The target is a bacterial ABM domain-containing protein.

Target sequence: MAILMIHDVSDGRLAEYDRVIKALEAAGQGNPPGRLSHVAARKGDGYLVVDVWESQEAFDRFGQTLVPLLEQAGGRVPTPQIHPVHNVIKGA

Starting minibinder sequence: GEESEEESKEVAALRKKYVKEAAKLIAKYSKKGPDKEALKELKKLLKSLATVKDPSKSLLRYKFRNFESYAKEAMAALQ

Structure prediction before any mutation:
């Protein structure tokens, strides 16, 4: 079952996000298996990430790579919101 | 050192706590006429939590909170 995942990172900064993205790319996980889309946006002084994952299991597996990289960057590990996907409409 | 040993004991205790809590959530969900695919997914997530190699406390918390959020949505869907 596909899931919508949200990280609302009010105590983080986009520069930290960018560093983690680069670390993921360097680890070969820039396009992790099972992530269908990834959007990051500025929200106030922090940032918001919205992903669609093909399954909770795929997202769970990615966490094993992501969490150590977040810890190495000195950032806090956010608690994501998880919701079942009802519908996805792709852009043109 | 002694802090390193205590941290290893803390990680093991935390894993045991979260596995027990996750199993309780699966048992609760199972009693409510669960969706078969969601139940299968929850069992896979419990196994992942129970077997992940050399986890930090942060990784265990992340996995458990993600499990917990997914389980909550699965139970709400039975309404």
């Amino acid at each position: 079952m596909a899931i919508l995942m949200i990280h609302d990172v009010s105590d983080g900064r986009l520069a930290e996000y960018d560093r983690v993205i680069k670390a993921l790319e360097a680890a070969g996980q820039g396009n992790p298996p099972g992530r269908l889309s990834h959007v990051a946006a500025r929200k106030g002084d922090g940032y918001l990430v919205v992903d669609v994952w093909e399954s909770q299991e795929a997202f769970d597996r990615f966490g094993q790579t992501l969490v150590p990289l977040l810890e190495q960057a000195g950032g806090r590990v956010p608690t994501p919101q998880i919701h079942p996907v009802h519908n996805v409409i792709k852009g043109a | 050192g002694e802090e390193s040993e205590e941290e290893s004991k803390e990680v093991a205790a935390l894993r045991k706590k979260y596995v027990k809590e996750a199993a309780k959530l699966i048992a609760k969900y199972s009693k409510k006429g669960p969706d078969k695919e969601a139940l299968k997914e929850l069992k896979k997530l419990l196994k992942s939590l129970a077997t992940v190699k050399d986890p930090s406390k942060s990784l265990l918390r992340y996995k458990f909170r993600n499990f917990e959020s997914y389980a909550k949505e699965a139970m709400a869907a039975l309404q």

All structures and binding outcomes here come from computed predictions, not measurements.

## Variant 1: E73A

Q: The baseline, meaning the best design so far, is the starting binder. In its third helix, E73 hydrogen-bonds to target H83 and rests against target P84. What does E73A do?

A: The variant is predicted to bind better and becomes the baseline. Alanine gives up the H83 bond but still touches P84. Binder E41 gains a hydrogen bond to the backbone of target M1, and binder S48 gains one to target Q64. A smaller side chain may let the binder settle more favorably.

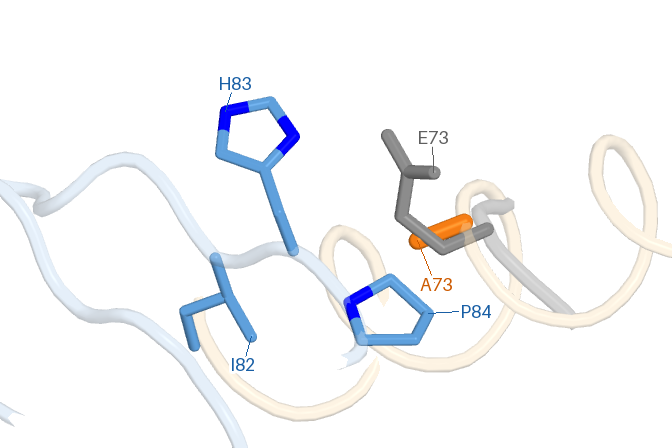
E73A beside target I82, H83 and P84, with the old side chain gray, the new one orange and target residues blue. The close-ups each come from a single predicted structure, whose polar contacts are dashed; only those that persist from model to model count as bonds in the text.

## Variant 2: K63H and F67S

Q: Binder K63, in helix 3, makes a salt bridge with target D60 and a hydrogen bond to target Q64. Binder F67 only grazes target Q56. How do K63H and F67S fare together?

A: Predicted binding is far worse. Histidine touches D60 but makes neither of lysine's bonds, and serine has no lasting contact with the target. A shorter, mostly uncharged side chain at 63 is a plausible cause, though the two mutations cannot be separated.

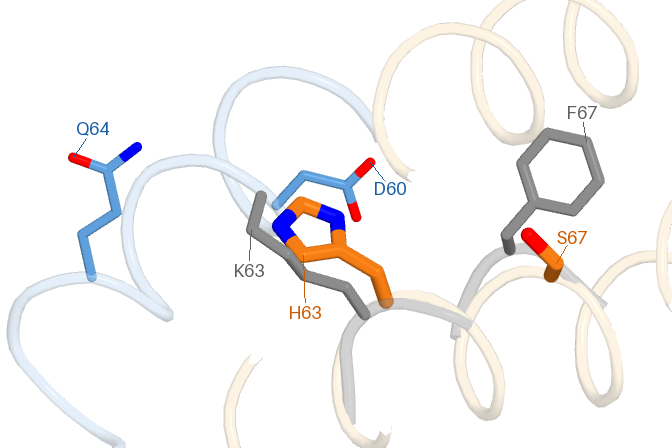
K63H and F67S, shown with target D60 and Q64.

## Variant 3: L59Y

Q: Binder L59, early in helix 3, lies against Q64 and V67 on a target helix. What happens with L59Y?

A: This variant is predicted to bind worse. Tyrosine hydrogen-bonds to the backbone of target D60 and touches G63 and Q64, but leaves V67. Binder E41 also loses its bonds to the target backbone, suggesting that the ring shifts how the binder sits.

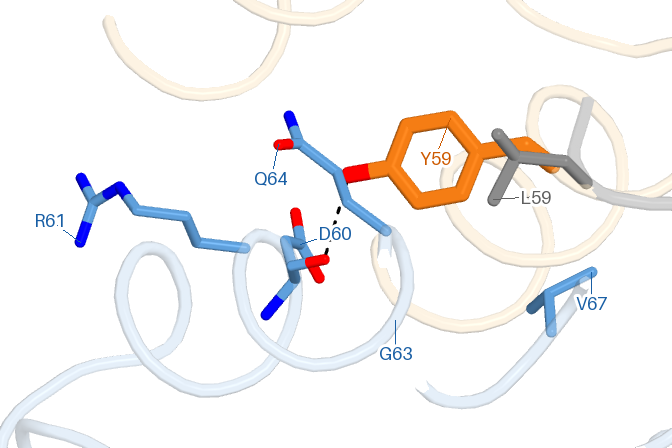
L59Y with target D60, G63, Q64 and V67.

## Variant 4: L59E

Q: L59E puts a negative charge where the binder's leucine meets target Q64 and V67. What follows?

A: The variant is predicted to bind far worse, and the model cannot place it reliably on the target. There are no new contacts to read, but a carboxylate would probably be costly to bury against nonpolar V67.

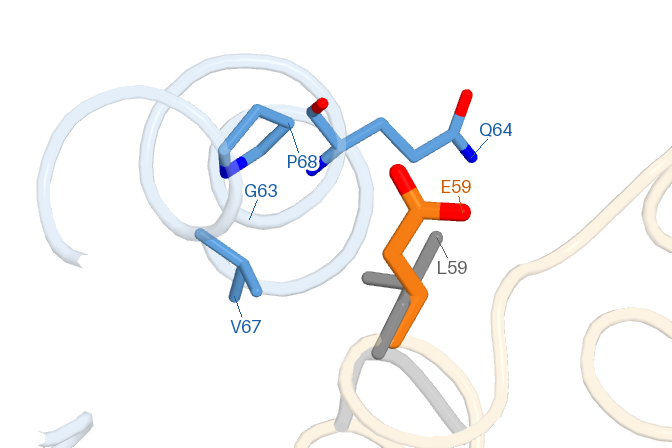
L59E near target G63, Q64, V67 and P68.

## Variant 5: K63R

Q: K63R keeps the positive charge of the binder lysine that bonds to target D60 and Q64. How does arginine compare?

A: It is predicted to bind far worse. Arginine touches D60 and hydrogen-bonds to its backbone, but the salt bridge and the Q64 bond disappear. Binder L45 and S48 lose their D60 contacts too. Charge alone seems insufficient, and lysine's reach and compact tip probably matter.

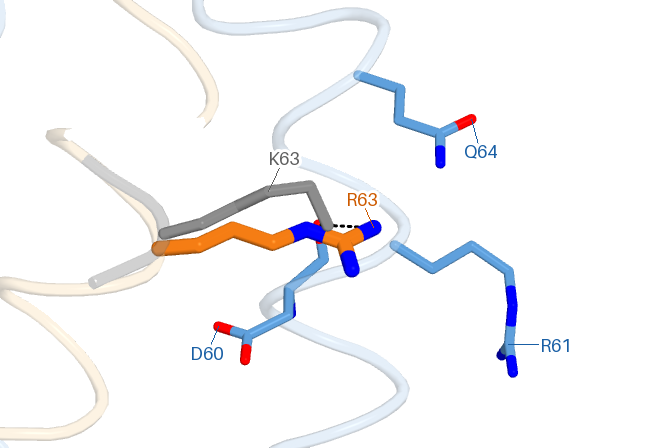
K63R beside target D60, R61 and Q64.

## Variant 6: E41N

Q: From helix 2, binder E41 hydrogen-bonds to the backbone of target M1, Q56 and E57. What is the effect of E41N?

A: The prediction is for worse binding. Asparagine makes no consistent contact with the target, and a new bond from binder Y62 to target H7 does not make up the difference. Glutamate's extra length and charge probably help it reach backbone NH groups at the start of the target helix.

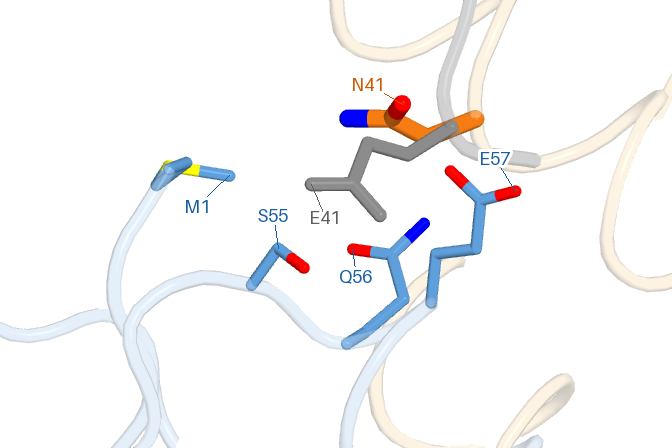
E41N with target M1, S55, Q56 and E57.

## Variant 7: Y62A

Q: Binder Y62, in helix 3, sits against target G63, V67 and V77. What comes of trimming it with Y62A?

A: Predicted binding becomes far worse, with no dependable arrangement of the complex. Glycine has no side chain, so target G63 leaves room for a ring beside the valines. Alanine would likely leave that nonpolar space empty.

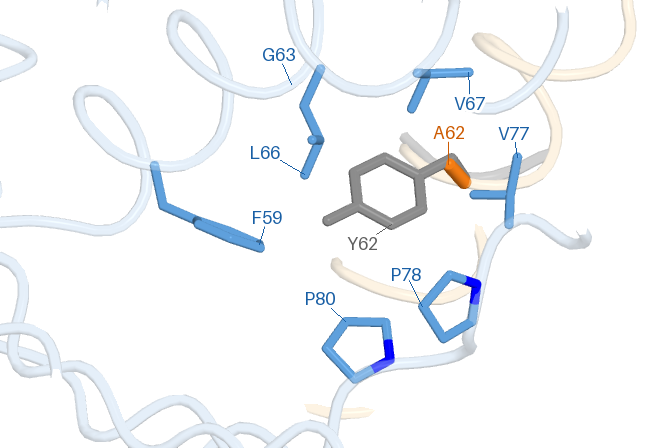
Y62A amid target F59, G63, V67, V77 and P80.

## Variant 8: L45Q and F67Y

Q: Binder L45, in helix 2, contacts target Q56 and D60, while binder F67 just brushes Q56. What do L45Q and F67Y do as a pair?

A: The variant is predicted to bind about as well as the baseline, which stays in place. Glutamine hydrogen-bonds to Q56 but no longer touches D60, and the new tyrosine stays off the target. Binder N66 gains a bond to Q56 while binder E41 loses its own. The gains and losses may simply cancel.

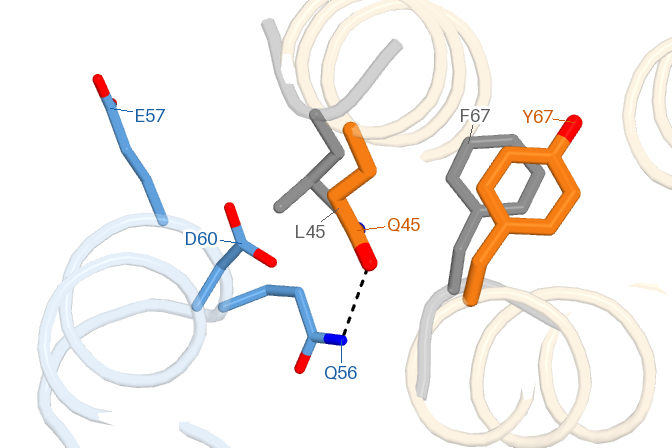
L45Q and F67Y near target Q56, E57 and D60.

## Variant 9: L59F and S69L

Q: Binder L59 touches target Q64 and V67. Further along helix 3, binder S69 lies against I82 on a target strand and hydrogen-bonds to its backbone. What results from L59F with S69L?

A: Together they are predicted to bind far worse. Phenylalanine trades V67 for target G63. The new leucine touches target P80 and I82 but has no hydroxyl for the backbone bond. Binder K44 also loses its salt bridge with target E57. Either mutation could be responsible.

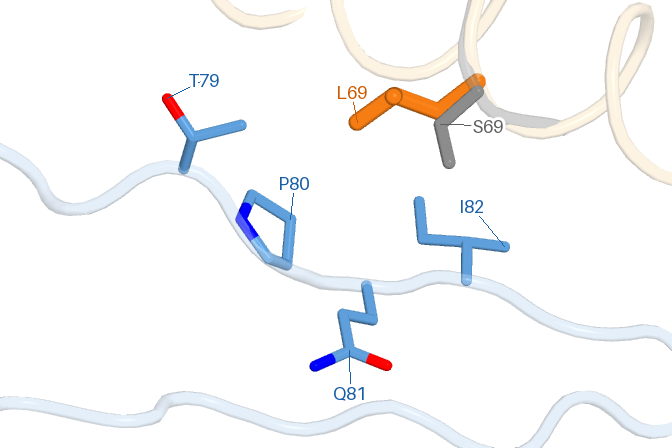
S69L beside target T79, P80, Q81 and I82.

## Variant 10: Y62E

Q: Y62E replaces the binder ring that covers target G63, V67 and V77 with an acidic side chain. How does it fare?

A: Far worse binding is predicted, and the binder's position becomes uncertain. Glutamate is longer than alanine, but it lacks a broad nonpolar face and brings charge to a hydrophobic patch. Both results suggest that this site needs nonpolar bulk.

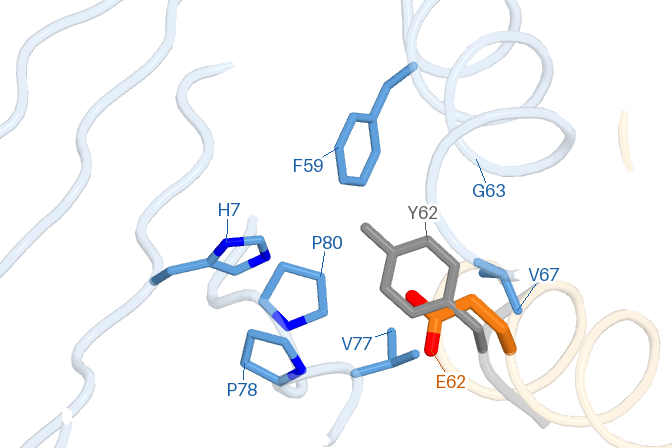
Y62E with target H7, F59, G63, V67 and V77.

## Variant 11: S8L

Q: Binder S8 lies in helix 1 and has no regular contact with the target. What does S8L do?

A: The variant is predicted to bind better and takes over as the baseline. Leucine does not reach the target either. Binder K44 lies closer against target E57, while binder S69 loses its bond to target I82. These contacts do not explain the gain. Leucine favors helices more than serine does, so it may steady the binder's own fold.

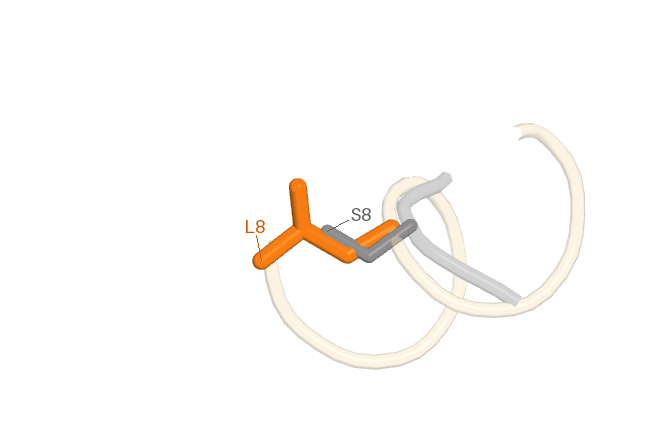
S8L, with no target residue near enough to draw.

## Variant 12: S58L

Q: Near the start of helix 3, binder S58 touches and hydrogen-bonds to target E71. What happens with S58L?

A: Leucine here is predicted to bind worse. It spreads across target V67, E71 and V77 but cannot donate the hydrogen bond. A hydroxyl partner for the E71 carboxylate appears to be worth more than the added nonpolar contact.

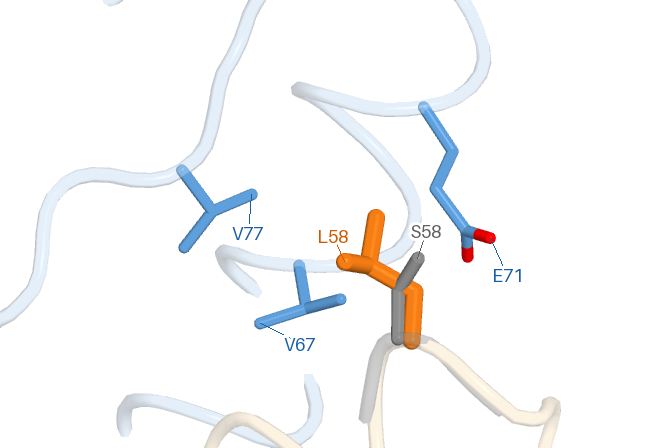
S58L against target V67, E71 and V77.

## Variant 13: L59I and A73V

Q: In the current baseline, binder L59 touches target V67, and binder A73 touches target P84. How do L59I and A73V perform together?

A: The pair is predicted to bind far worse, and no trustworthy bound structure emerges. Both new side chains branch close to the backbone, which can strain a helix or crowd its neighbors. That may be the cause, but neither mutation is tested alone.

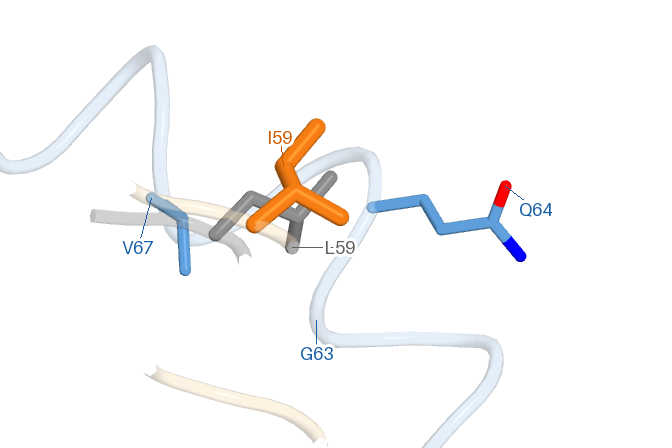
L59I near target G63, Q64 and V67.

## Variant 14: L59F

Q: L59F now appears by itself, replacing the binder leucine that rests on target V67. What is the result?

A: It is predicted to bind far worse. The ring meets target G63 and Q64 instead of V67, and binder E41 loses its bonds to the target backbone, much as with tyrosine. Being hydrophobic is apparently not enough at this position. L59F could therefore account for variant 9, leaving the effect of S69L unknown.

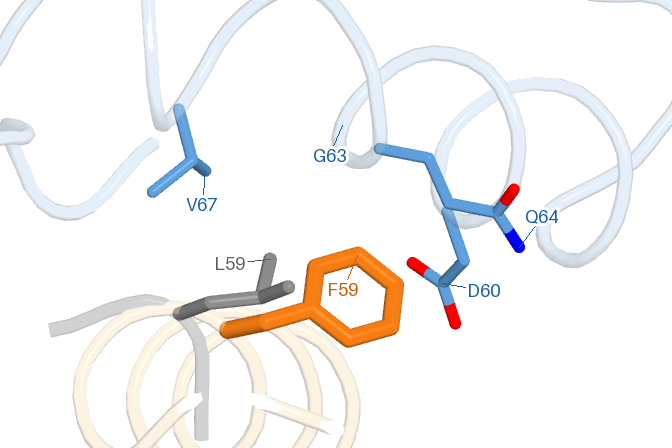
L59F with target D60, G63, Q64 and V67.

## Variant 15: K44V and Y62W

Q: Binder K44, in helix 2, lies against target E57 and forms a salt bridge with it. Binder Y62 covers target G63, V67 and V77. What do K44V and Y62W bring?

A: This variant is predicted to bind better, so both mutations enter the baseline. Valine still touches E57 without the salt bridge. Tryptophan keeps tyrosine's contacts and extends to target F59 and D60. Fuller coverage of the nonpolar patch would fit the alanine and glutamate results, but the gain belongs to the pair.

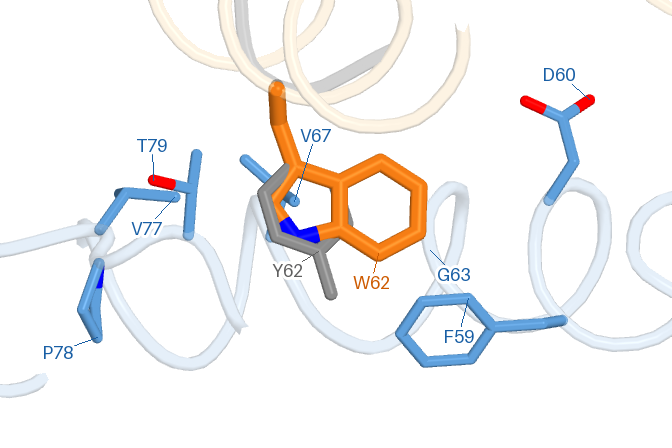
Y62W among target F59, D60, G63, V67 and V77.

## Variant 16: A38L and S69L

Q: Binder A38, in helix 2, makes only glancing contact with target M1, and binder S69 rests against target I82. What follows from A38L with S69L?

A: Predicted binding is far worse, and the model finds no convincing placement for the binder. Both mutations put a larger side chain close to the target, so crowding is possible. Without reliable contacts or separate tests, the cause stays open.

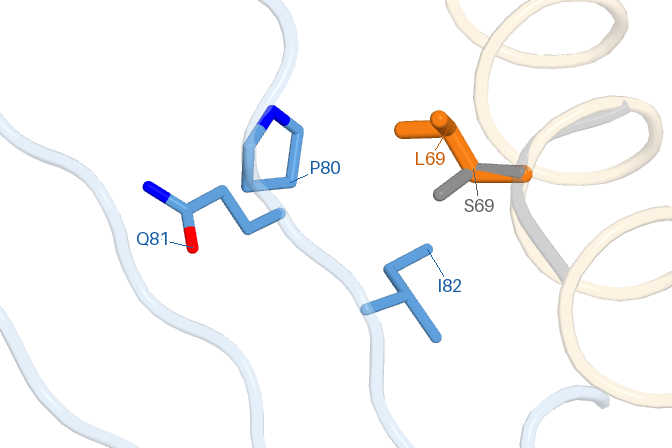
S69L beside target P80, Q81 and I82, with the variant overlaid on the baseline's pose.

## Variant 17: L59Y

Q: Binder L59 touches target Q64 and V67, and now has W62 as a neighbor. What does L59Y do in this setting?

A: Once again it is predicted to bind worse. Tyrosine bonds to the backbone of target D60 and touches G63 and Q64, this time keeping V67 as well. However, binder E41 loses contacts with target Q56 and E57, and binder L45 leaves D60. Retaining V67 is thus not sufficient, and the ring probably disturbs the fit of helix 2.

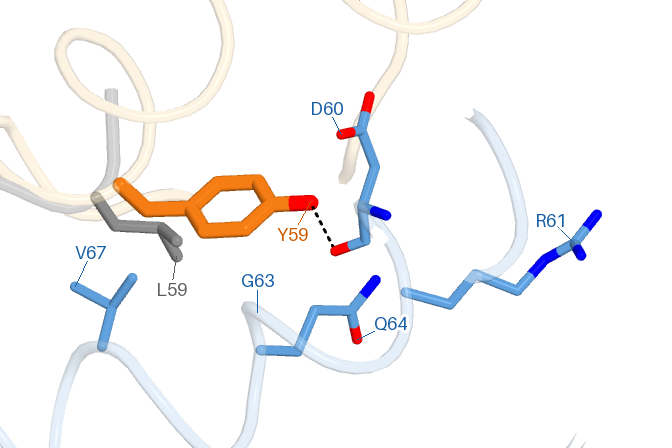
L59Y alongside target D60, G63, Q64 and V67.

## The final design

The best design overall is variant 15, which carries S8L, K44V, Y62W and E73A. It is predicted to bind far better than the starting binder, and its interface is modelled with confidence.

Final sequence: GEESEEELKEVAALRKKYVKEAAKLIAKYSKKGPDKEALKELKVLLKSLATVKDPSKSLLRWKFRNFESYAKAAMAALQ

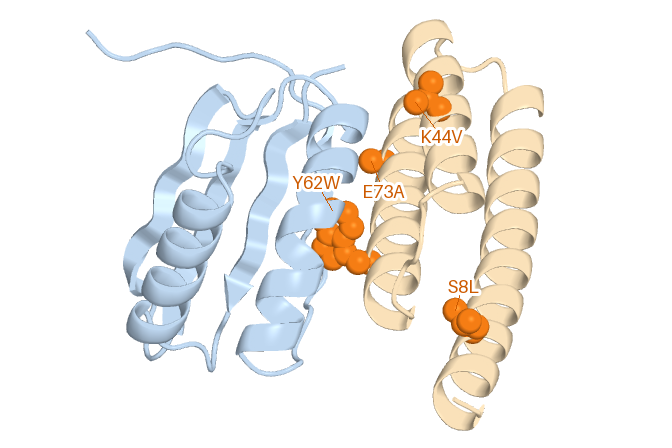
The final complex, with the target pale blue, the binder pale orange and the side chains that differ from the start as orange spheres.

## What this target wants from a binder

The predictions favor a large aromatic side chain at binder position 62, over target F59, G63, V67 and V77. Tyrosine serves, and the best design has tryptophan, while alanine and glutamate are strongly disfavored. At binder 59 they favor leucine against target Q64 and V67. Rings and a negative charge are best avoided there, and isoleucine is doubtful.

Around this core, they favor specific polar partners: lysine at binder 63 for target D60 and Q64, glutamate at 41 for the backbone of target M1, Q56 and E57, and serine at 58 for target E71. Even similar replacements, such as arginine at 63, can lower predicted binding.

At the edge, alanine is preferred to glutamate at binder 73, beside target P84. Small residues at binder 38 and 69 are the cautious choice, though the evidence comes only from paired mutations. Binder 44, 45 and 67 appear more tolerant, with the same caveat. Away from the interface, the predictions favor leucine over serine at binder 8, possibly because it supports the fold.